# Side-chain changes in a nanobody against a Mor domain protein

The starting design was a 119-residue nanobody (VHH) set against a largely helical surface of its target, a Mor transcription activator domain-containing protein from Alphaproteobacteria. Every structure and outcome described here was computed, and none was measured in an assay.

Target sequence: MSEQLSHDLIALLGDGAFIALVEAFGGTRVYIPVTPDADHEIAAAIGTDMAHRLGQRYAPAVLRIPLARAFRARHYRAKGLSNAQIARALGITESGVDKLFARMDDKPVKGSAQLSLDI

Starting nanobody: QLQLVESGGGLVQPGGSLRLSCEASGFPVKNLSMYWYRQAPGKQRELVAFITVRGKTDYADSVKGRFTISRDNAKNTVYLQMNSLRPEDTAIYYCVTTAILNNEFGEYWGKGTPVTVSS

This is the structural model for those sequences.
Amino acid sequence: MSEQLSHDLIALLGDGAFIALVEAFGGTRVYIPVTPDADHEIAAAIGTDMAHRLGQRYAPAVLRIPLARAFRARHYRAKGLSNAQIARALGITESGVDKLFARMDDKPVKGSAQLSLDI
Amino acid sequence: QLQLVESGGGLVQPGGSLRLSCEASGFPVKNLSMYWYRQAPGKQRELVAFITVRGKTDYADSVKGRFTISRDNAKNTVYLQMNSLRPEDTAIYYCVTTAILNNEFGEYWGKGTPVTVSS
Repeated sequence: MSEQLSHDLIALLGDGAFIALVEAFGGTRVYIPVTPDADHEIAAAIGTDMAHRLGQRYAPAVLRIPLARAFRARHYRAKGLSNAQIARALGITESGVDKLFARMDDKPVKGSAQLSLDI
Repeated sequence: QLQLVESGGGLVQPGGSLRLSCEASGFPVKNLSMYWYRQAPGKQRELVAFITVRGKTDYADSVKGRFTISRDNAKNTVYLQMNSLRPEDTAIYYCVTTAILNNEFGEYWGKGTPVTVSS
């Protein structure tokens, strides 16, 4: 269920807007108005065009924004975070981080490499 | 457009302190995850510290307990307080973020501020 919502949101918003959304609101419920204005918290995080896409697709609704742990782990690894740092950022154990990476078909390279957010 | 400008670098004796600033313009830092990287001559760039949108902080093991990252939303600035500096902390320090600007996801780097720790 939440994996499907993550997939749908990535398809709707793109990887960059999706990471911004889940970093700001992951694990919380957010009201999606029909026409979010520039002052709306979602528009502040992902921009007005992406916020309008959410409105067109889902509004009026309350969405539970996914935690997107695997997606965030890839993003953080590409930024050079260690497994311990990723675990603390996600609120899980280091073994939990190991499991996330073990289940991925392609693992991001640790370091400052440009992030690729393929899922 | 988002610009990041680092300042506060310089020459300092071992055991000394410096406070680096990363002032952002064109985007509020409250909506950014901010990362400090450093690169010493002839070495690979390494992650030093970061602060997430939600205020979680973490550090490389080599600086933990000596460096503190913080954010001042009113000044649109992220800081790196560096205490008990050592010669191995000598490097160019960069602040980095990712953001959505003009509906494009991008990675934004400051120009860097040099830090030299030497007697």

Numbering is sequential along each chain and follows no antibody scheme.

The nanobody's CDR2 loop lay against target residues Glu23 to Gly26 and reached across to Leu81, Gln85 and Arg88. CDR3 met a mostly nonpolar target patch of Gly16, Ala17, Ile19 and Ile46, and made polar contacts with target Asp49 and Lys79. CDR1 hydrogen-bonded to target Glu23 and Ala44, and joined the framework in covering target Lys79 and Leu81.

Each variant was compared with the parent sequence, meaning the best design up to that point.

## Val53 to Asn

Changing binder Val53 to Asn gave a variant predicted to bind more loosely than the parent sequence. This CDR2 valine had rested against target Ala24, whereas the variant could not be placed reliably on the target. Asparagine is similar in size but polar, and an alanine methyl group offers its amide no hydrogen-bonding partner, which may explain the loss.

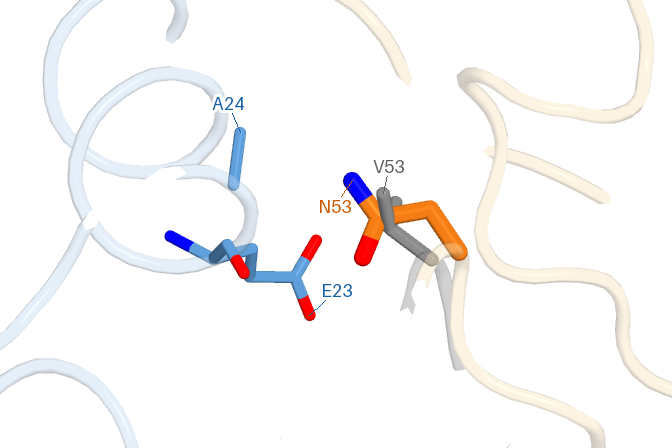
Val53 to Asn, laid onto the earlier design's pose near target Glu23 and Ala24, with the old side chain gray, the new one orange and target residues blue. Throughout, dashed lines are the polar contacts of just the one model drawn; only those that persist from model to model count as bonds in the text.

## Arg54 to Gln

Predicted binding by the Arg54 to Gln variant trailed that of the parent sequence. The binder's arginine had touched target Phe25 and hydrogen-bonded to the target backbone at Glu23, Ala24 and Gly26. No dependable pose emerged with glutamine. Being shorter and uncharged, it probably held this stretch of backbone less well.

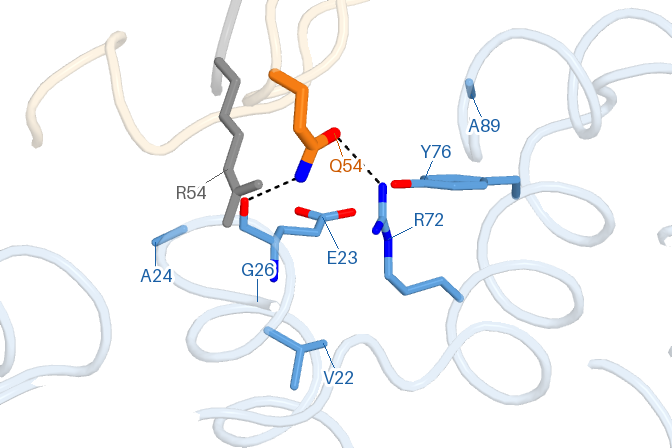
Arg54 to Gln, with target residues including Glu23, Ala24 and Gly26.

## Lys56 to Val

Carrying Lys56 to Val, the binder was expected to attach far more firmly. The lysine had hydrogen-bonded to the backbone of target Arg88, but also brought a positive charge near that arginine. Valine nestled against Arg88 instead, and binder Lys64 no longer sat close to it. Less repulsion and a compact nonpolar contact plausibly outweighed the lost bond. This variant became the parent sequence.

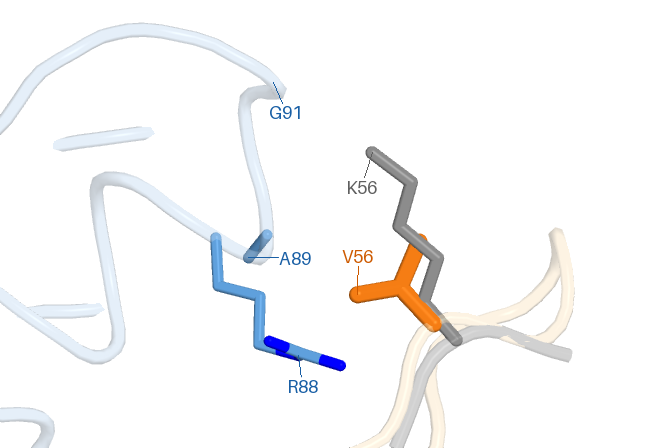
Lys56 to Val beside target Arg88, Ala89 and Gly91.

## Glu107 to Gln

Glu107 to Gln was a large loss for predicted binding. The CDR3 glutamate had formed a salt bridge with target Lys79, while glutamine leaned against target Leu115. Because the mutation removed the charge with little change in shape, the salt bridge appeared important in this particular background.

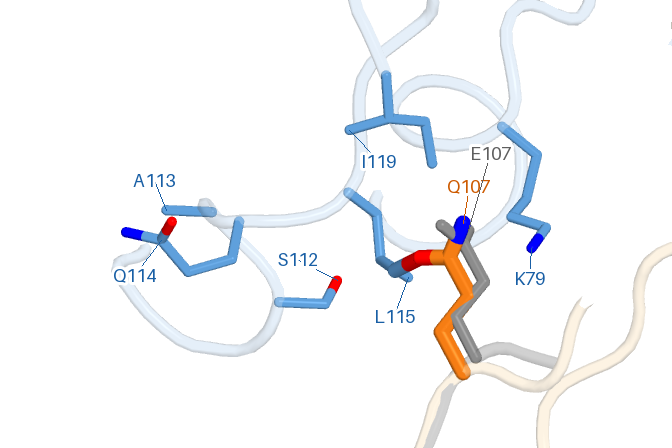
Glu107 to Gln, with target residues including Lys79 and Leu115.

## Arg54 to Gln, Thr57 to Gln and Ile100 to Tyr

When Arg54 to Gln, Thr57 to Gln and Ile100 to Tyr were combined, modelled binding improved. In the parent sequence, binder Ile100 touched target Gly16 and Ala17, and the larger tyrosine extended that contact to Ile46 and Met50. Binder Gln54 kept a hydrogen bond to the backbone of target Glu23, while Gln57 gave up the backbone bond that threonine had made to target Arg88.

Elsewhere, binder Tyr37 settled against target Lys79, binder Asn31 and Val56 lost contacts, and binder Lys64 again approached target Arg88. Broader nonpolar coverage by tyrosine may have paid for these losses, though no variant isolated it. All three mutations were carried forward.

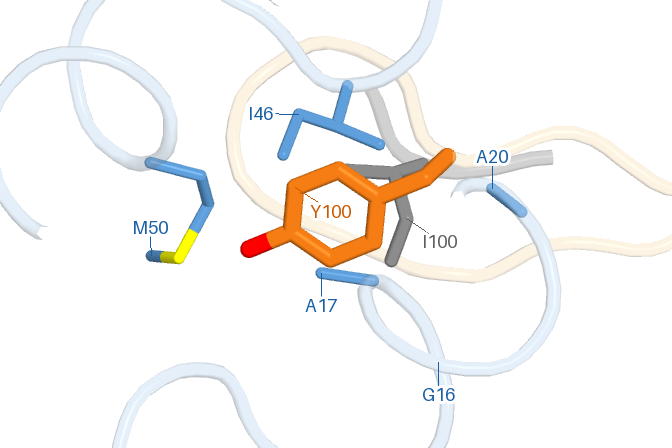
Ile100 to Tyr among target Gly16, Ala17, Ala20, Ile46 and Met50.

## Thr98 to Phe

With Thr98 to Phe, the binder's predicted affinity fell sharply. The threonine had lain against target His75, but the phenyl ring met target Lys79, and that lysine's salt bridge to binder Glu107 disappeared. Binder Tyr35 and Phe27 also lost their respective contacts with target Leu81 and Ala45. The ring may have crowded the existing arrangement around Lys79, and the mutation was not kept.

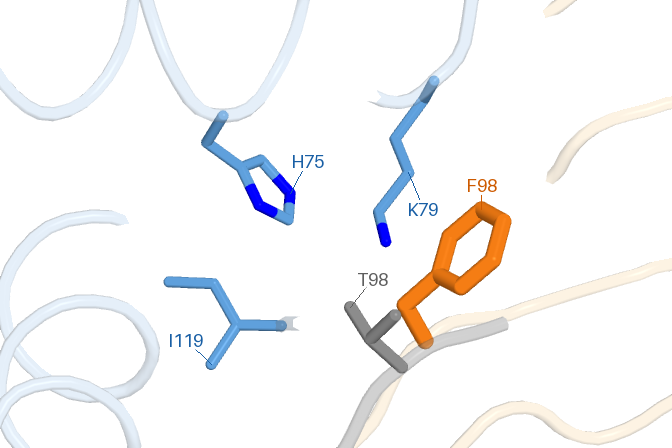
Thr98 to Phe near target His75, Lys79 and Ile119.

## Gln57 to Thr

Returning binder Gln57 to Thr gave predicted binding that was probably indistinguishable from that of the parent sequence. Glutamine had no lasting partner, whereas threonine restored a hydrogen bond from its own backbone to target Arg88. Binder Val56 also regained contact with that arginine, and binder Lys64 moved away. These seemingly helpful changes did not explain the flat result. Gln57 stayed.

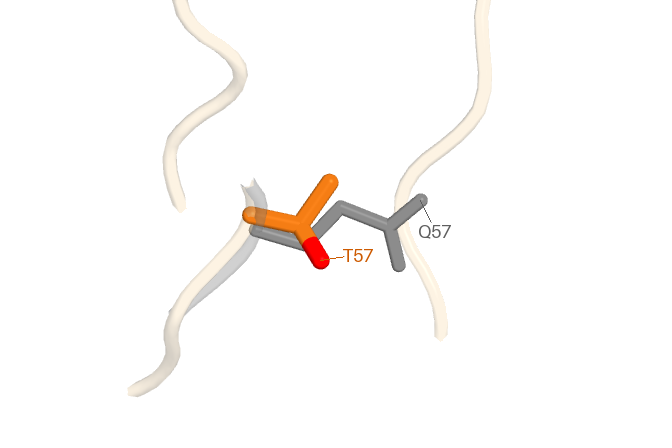
Gln57 to Thr, with no target residue close enough to be drawn.

## Val56 to Tyr, Tyr100 to Gly and Asn103 to His

Computed binding by the variant with Val56 to Tyr, Tyr100 to Gly and Asn103 to His fell far behind that of the parent sequence. Binder Tyr56 added target Arg88 to valine's contact with Ala89. However, binder Gly100 only grazed the patch that tyrosine had covered, and His103 lost asparagine's hydrogen bond to target Asp49. The whole nanobody shifted. A weakened CDR3 grip was a reasonable explanation, although the three effects could not be separated.

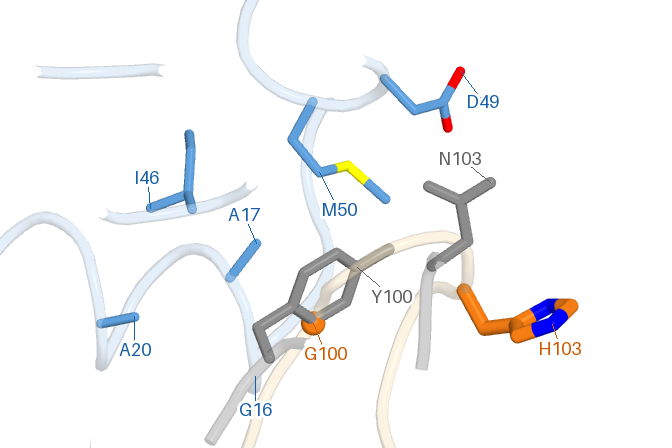
Tyr100 to Gly and Asn103 to His, with target residues including Gly16, Ile46, Asp49 and Met50.

## Gln54 to Met

Gln54 to Met was a predicted loss for binding. The binder's glutamine had hydrogen-bonded to the backbone of target Glu23, while methionine simply rested against target Gly26. Binder Tyr37 also lost its packing against target Lys79. Methionine has comparable reach but no side-chain donor, suggesting that this position benefited from hydrogen bonding.

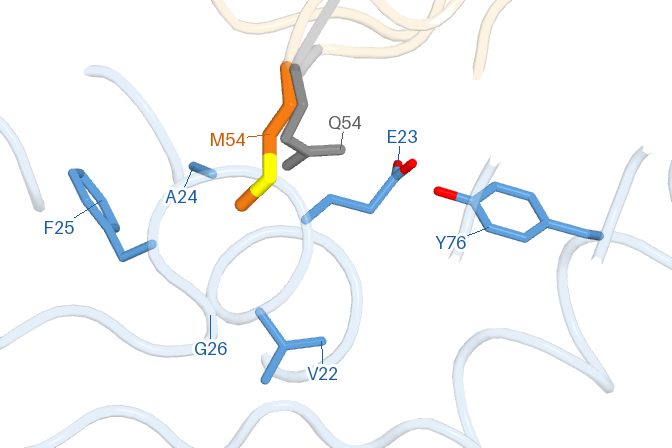
Gln54 to Met beside target Val22 through Gly26 and Tyr76.

## Phe50 to Tyr, Thr52 to Val, Val56 to Tyr and Asn103 to Arg

Phe50 to Tyr, Thr52 to Val, Val56 to Tyr and Asn103 to Arg came together, and modelled binding worsened greatly. Binder Phe50 had covered target Leu81 and Gln85, binder Thr52 and Val56 had sat by target Ala89, and binder Asn103 had bonded to target Asp49. The variant had no trustworthy pose. Added bulk may have spoiled the fit, but no single mutation could be blamed.

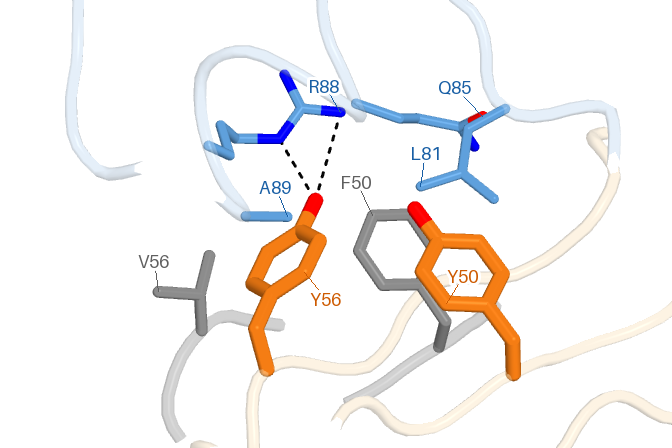
Phe50 to Tyr and Val56 to Tyr near target Leu81, Gln85, Arg88 and Ala89.

## Gln54 to Ile

With Gln54 to Ile, the binder's computed affinity dropped steeply. Glutamine had bonded to the backbone of target Glu23, and the isoleucine variant could not be positioned with confidence. As with methionine, the missing donor was a likely cause. Branching close to the backbone may have made isoleucine harder still to accommodate.

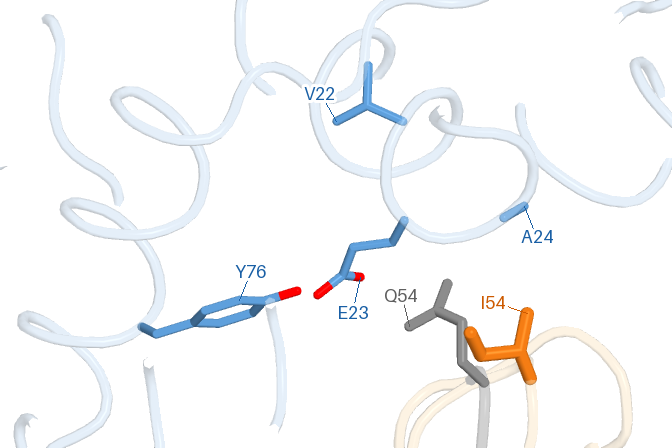
Gln54 to Ile near target Val22, Glu23, Ala24 and Tyr76.

## Phe50 to Met, Tyr100 to Leu, Asn103 to Arg and Phe105 to Asn

The combination of Phe50 to Met, Tyr100 to Leu, Asn103 to Arg and Phe105 to Asn was predicted to bind much more loosely than the parent sequence. It removed the binder's aromatic cover from target Leu81 and the Gly16 patch, including the Phe105 ring that touched target Gly16, Ile19 and His75. It also replaced the partner of target Asp49. No reliable pose remained, so the importance of those broad rings was only an inference.

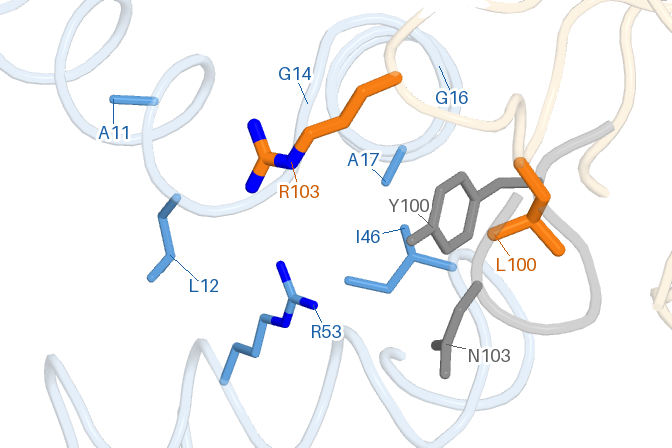
Tyr100 to Leu and Asn103 to Arg, with target residues including Gly16, Ala17, Ile46 and Arg53.

## Thr52 to Leu, Gln54 to Arg, Thr98 to Phe and Glu107 to Asp

Predicted binding by the variant with Thr52 to Leu, Gln54 to Arg, Thr98 to Phe and Glu107 to Asp surpassed that of the parent sequence. Binder Leu52 pressed against target Tyr76 and Ala89, which threonine had scarcely reached. The restored Arg54 touched target Ala24 and bonded to the target backbone at Gly26 in place of Glu23.

Binder Phe98 again met target Lys79, and binder Tyr35 lost contacts, but this time the salt bridge survived through Asp107. The shorter acid may have suited the neighboring ring, which could explain why a mutation that was costly alone was tolerated here. The gain belonged to the group, and all four were carried forward.

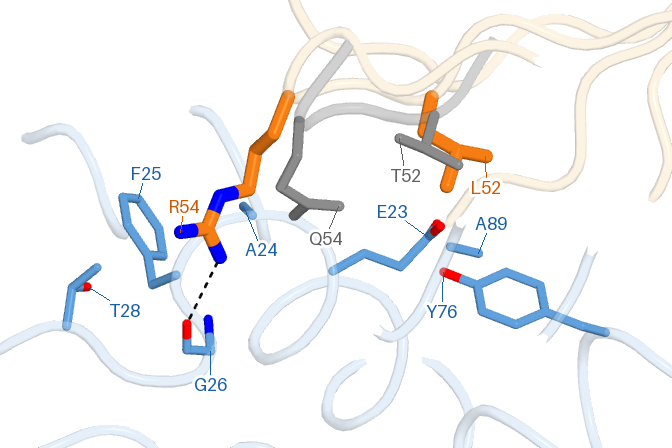
Gln54 to Arg and Thr52 to Leu, with target residues including Ala24, Gly26, Tyr76 and Ala89.

## Asp58 to Gln

Carrying Asp58 to Gln, the binder was expected to attach less firmly. Aspartate had touched target Gln85 and formed a salt bridge with target Arg88. Glutamine retained only an uncharged contact with Arg88, and binder Val56 lost its hold on that residue. This suggested that a negative charge was useful here, and Asp58 stayed.

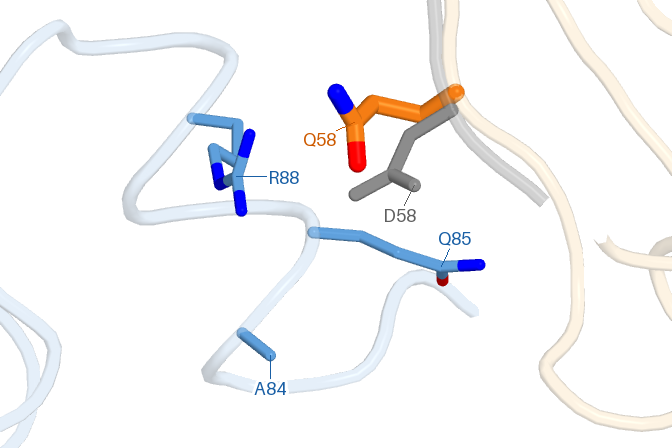
Asp58 to Gln beside target Ala84, Gln85 and Arg88.

## Asp107 to Gln

Asp107 to Gln was roughly neutral for predicted binding. The salt bridge to target Lys79 gave way to contact with target Leu117, while binder Tyr35 returned to Lys79 and binder Tyr37 reached target Leu115. These contacts, perhaps helped by binder Phe98, may have offset a loss of charge that had been very costly earlier. The parent sequence kept Asp107.

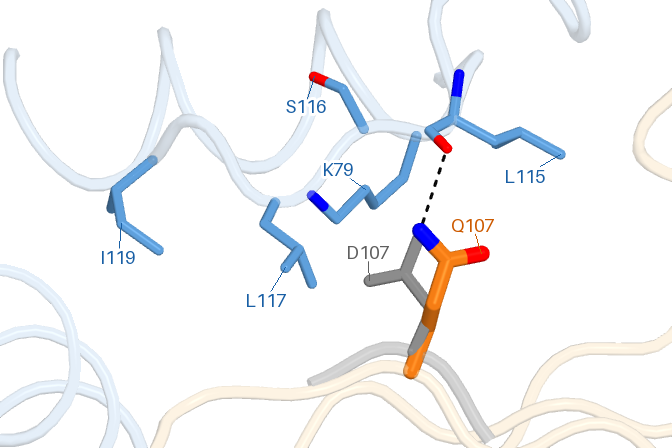
Asp107 to Gln, with target residues including Lys79, Leu115 and Leu117.

## Ser33 to Thr, Tyr35 to Trp, Phe50 to Asp and Phe105 to Asn

When Ser33 to Thr, Tyr35 to Trp, Phe50 to Asp and Phe105 to Asn were made together, modelled binding became far worse. Binder Ser33 had hydrogen-bonded to target Glu23, and Tyr35 had only brushed the target. The binder's phenylalanines had covered target Leu81 and Ile19, among others. Putting small polar groups against those surfaces was probably unfavorable, but with no credible pose the cause stayed uncertain.

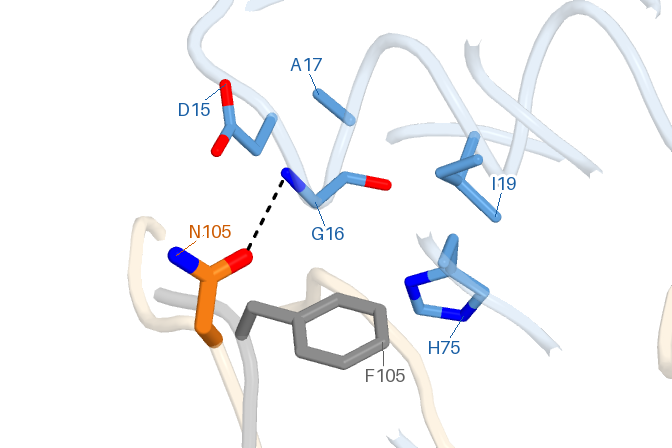
Phe105 to Asn near target Asp15, Gly16, Ala17, Ile19 and His75.

## The final design and what the target favored

The best design overall was the variant that introduced Leu52 and Asp107. It differed from the start by Thr52 to Leu, Lys56 to Val, Thr57 to Gln, Thr98 to Phe, Ile100 to Tyr and Glu107 to Asp. It was predicted to bind far better than the start, through a confidently modelled interface.

Final nanobody: QLQLVESGGGLVQPGGSLRLSCEASGFPVKNLSMYWYRQAPGKQRELVAFILVRGVQDYADSVKGRFTISRDNAKNTVYLQMNSLRPEDTAIYYCVTFAYLNNEFGDYWGKGTPVTVSS

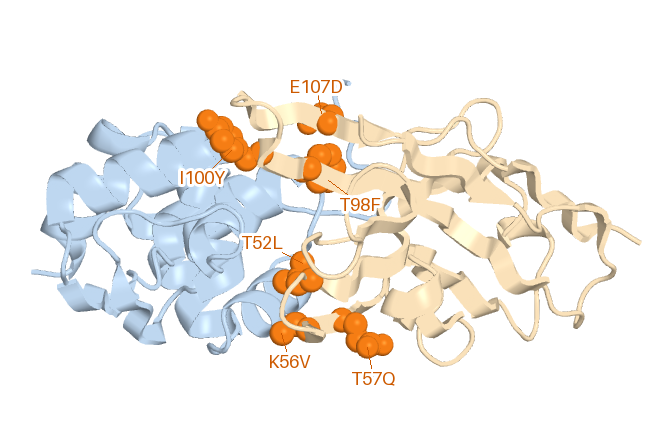
The whole final complex, with the target pale blue, the binder pale orange and side chains that differ from the start as orange spheres.

In the binder's CDR2, the predictions favored a small nonpolar residue at 53, a hydrogen-bond donor such as arginine at 54, and valine at 56 with an acid at 58 facing target Arg88. Position 57 accepted threonine or glutamine. Leucine at 52 and phenylalanine at 50 suited the neighboring nonpolar surface, though that evidence came only from combined mutations.

With the same caution, the predictions favored aromatic rings at binder positions 100 and 105 over the target's Gly16 patch, along with binder Asn103 facing target Asp49 and binder Ser33 facing target Glu23. Around target Lys79, binder positions 98 and 107 appeared linked: the acid mattered greatly alongside Thr98 but little in the later background, and Phe98 entered successfully only in a group that included Asp107.

The predictions disfavored asparagine at binder position 53, nonpolar side chains at 54, lysine at 56, loss of the charge at 58, and combinations that stripped aromatic rings from the interface.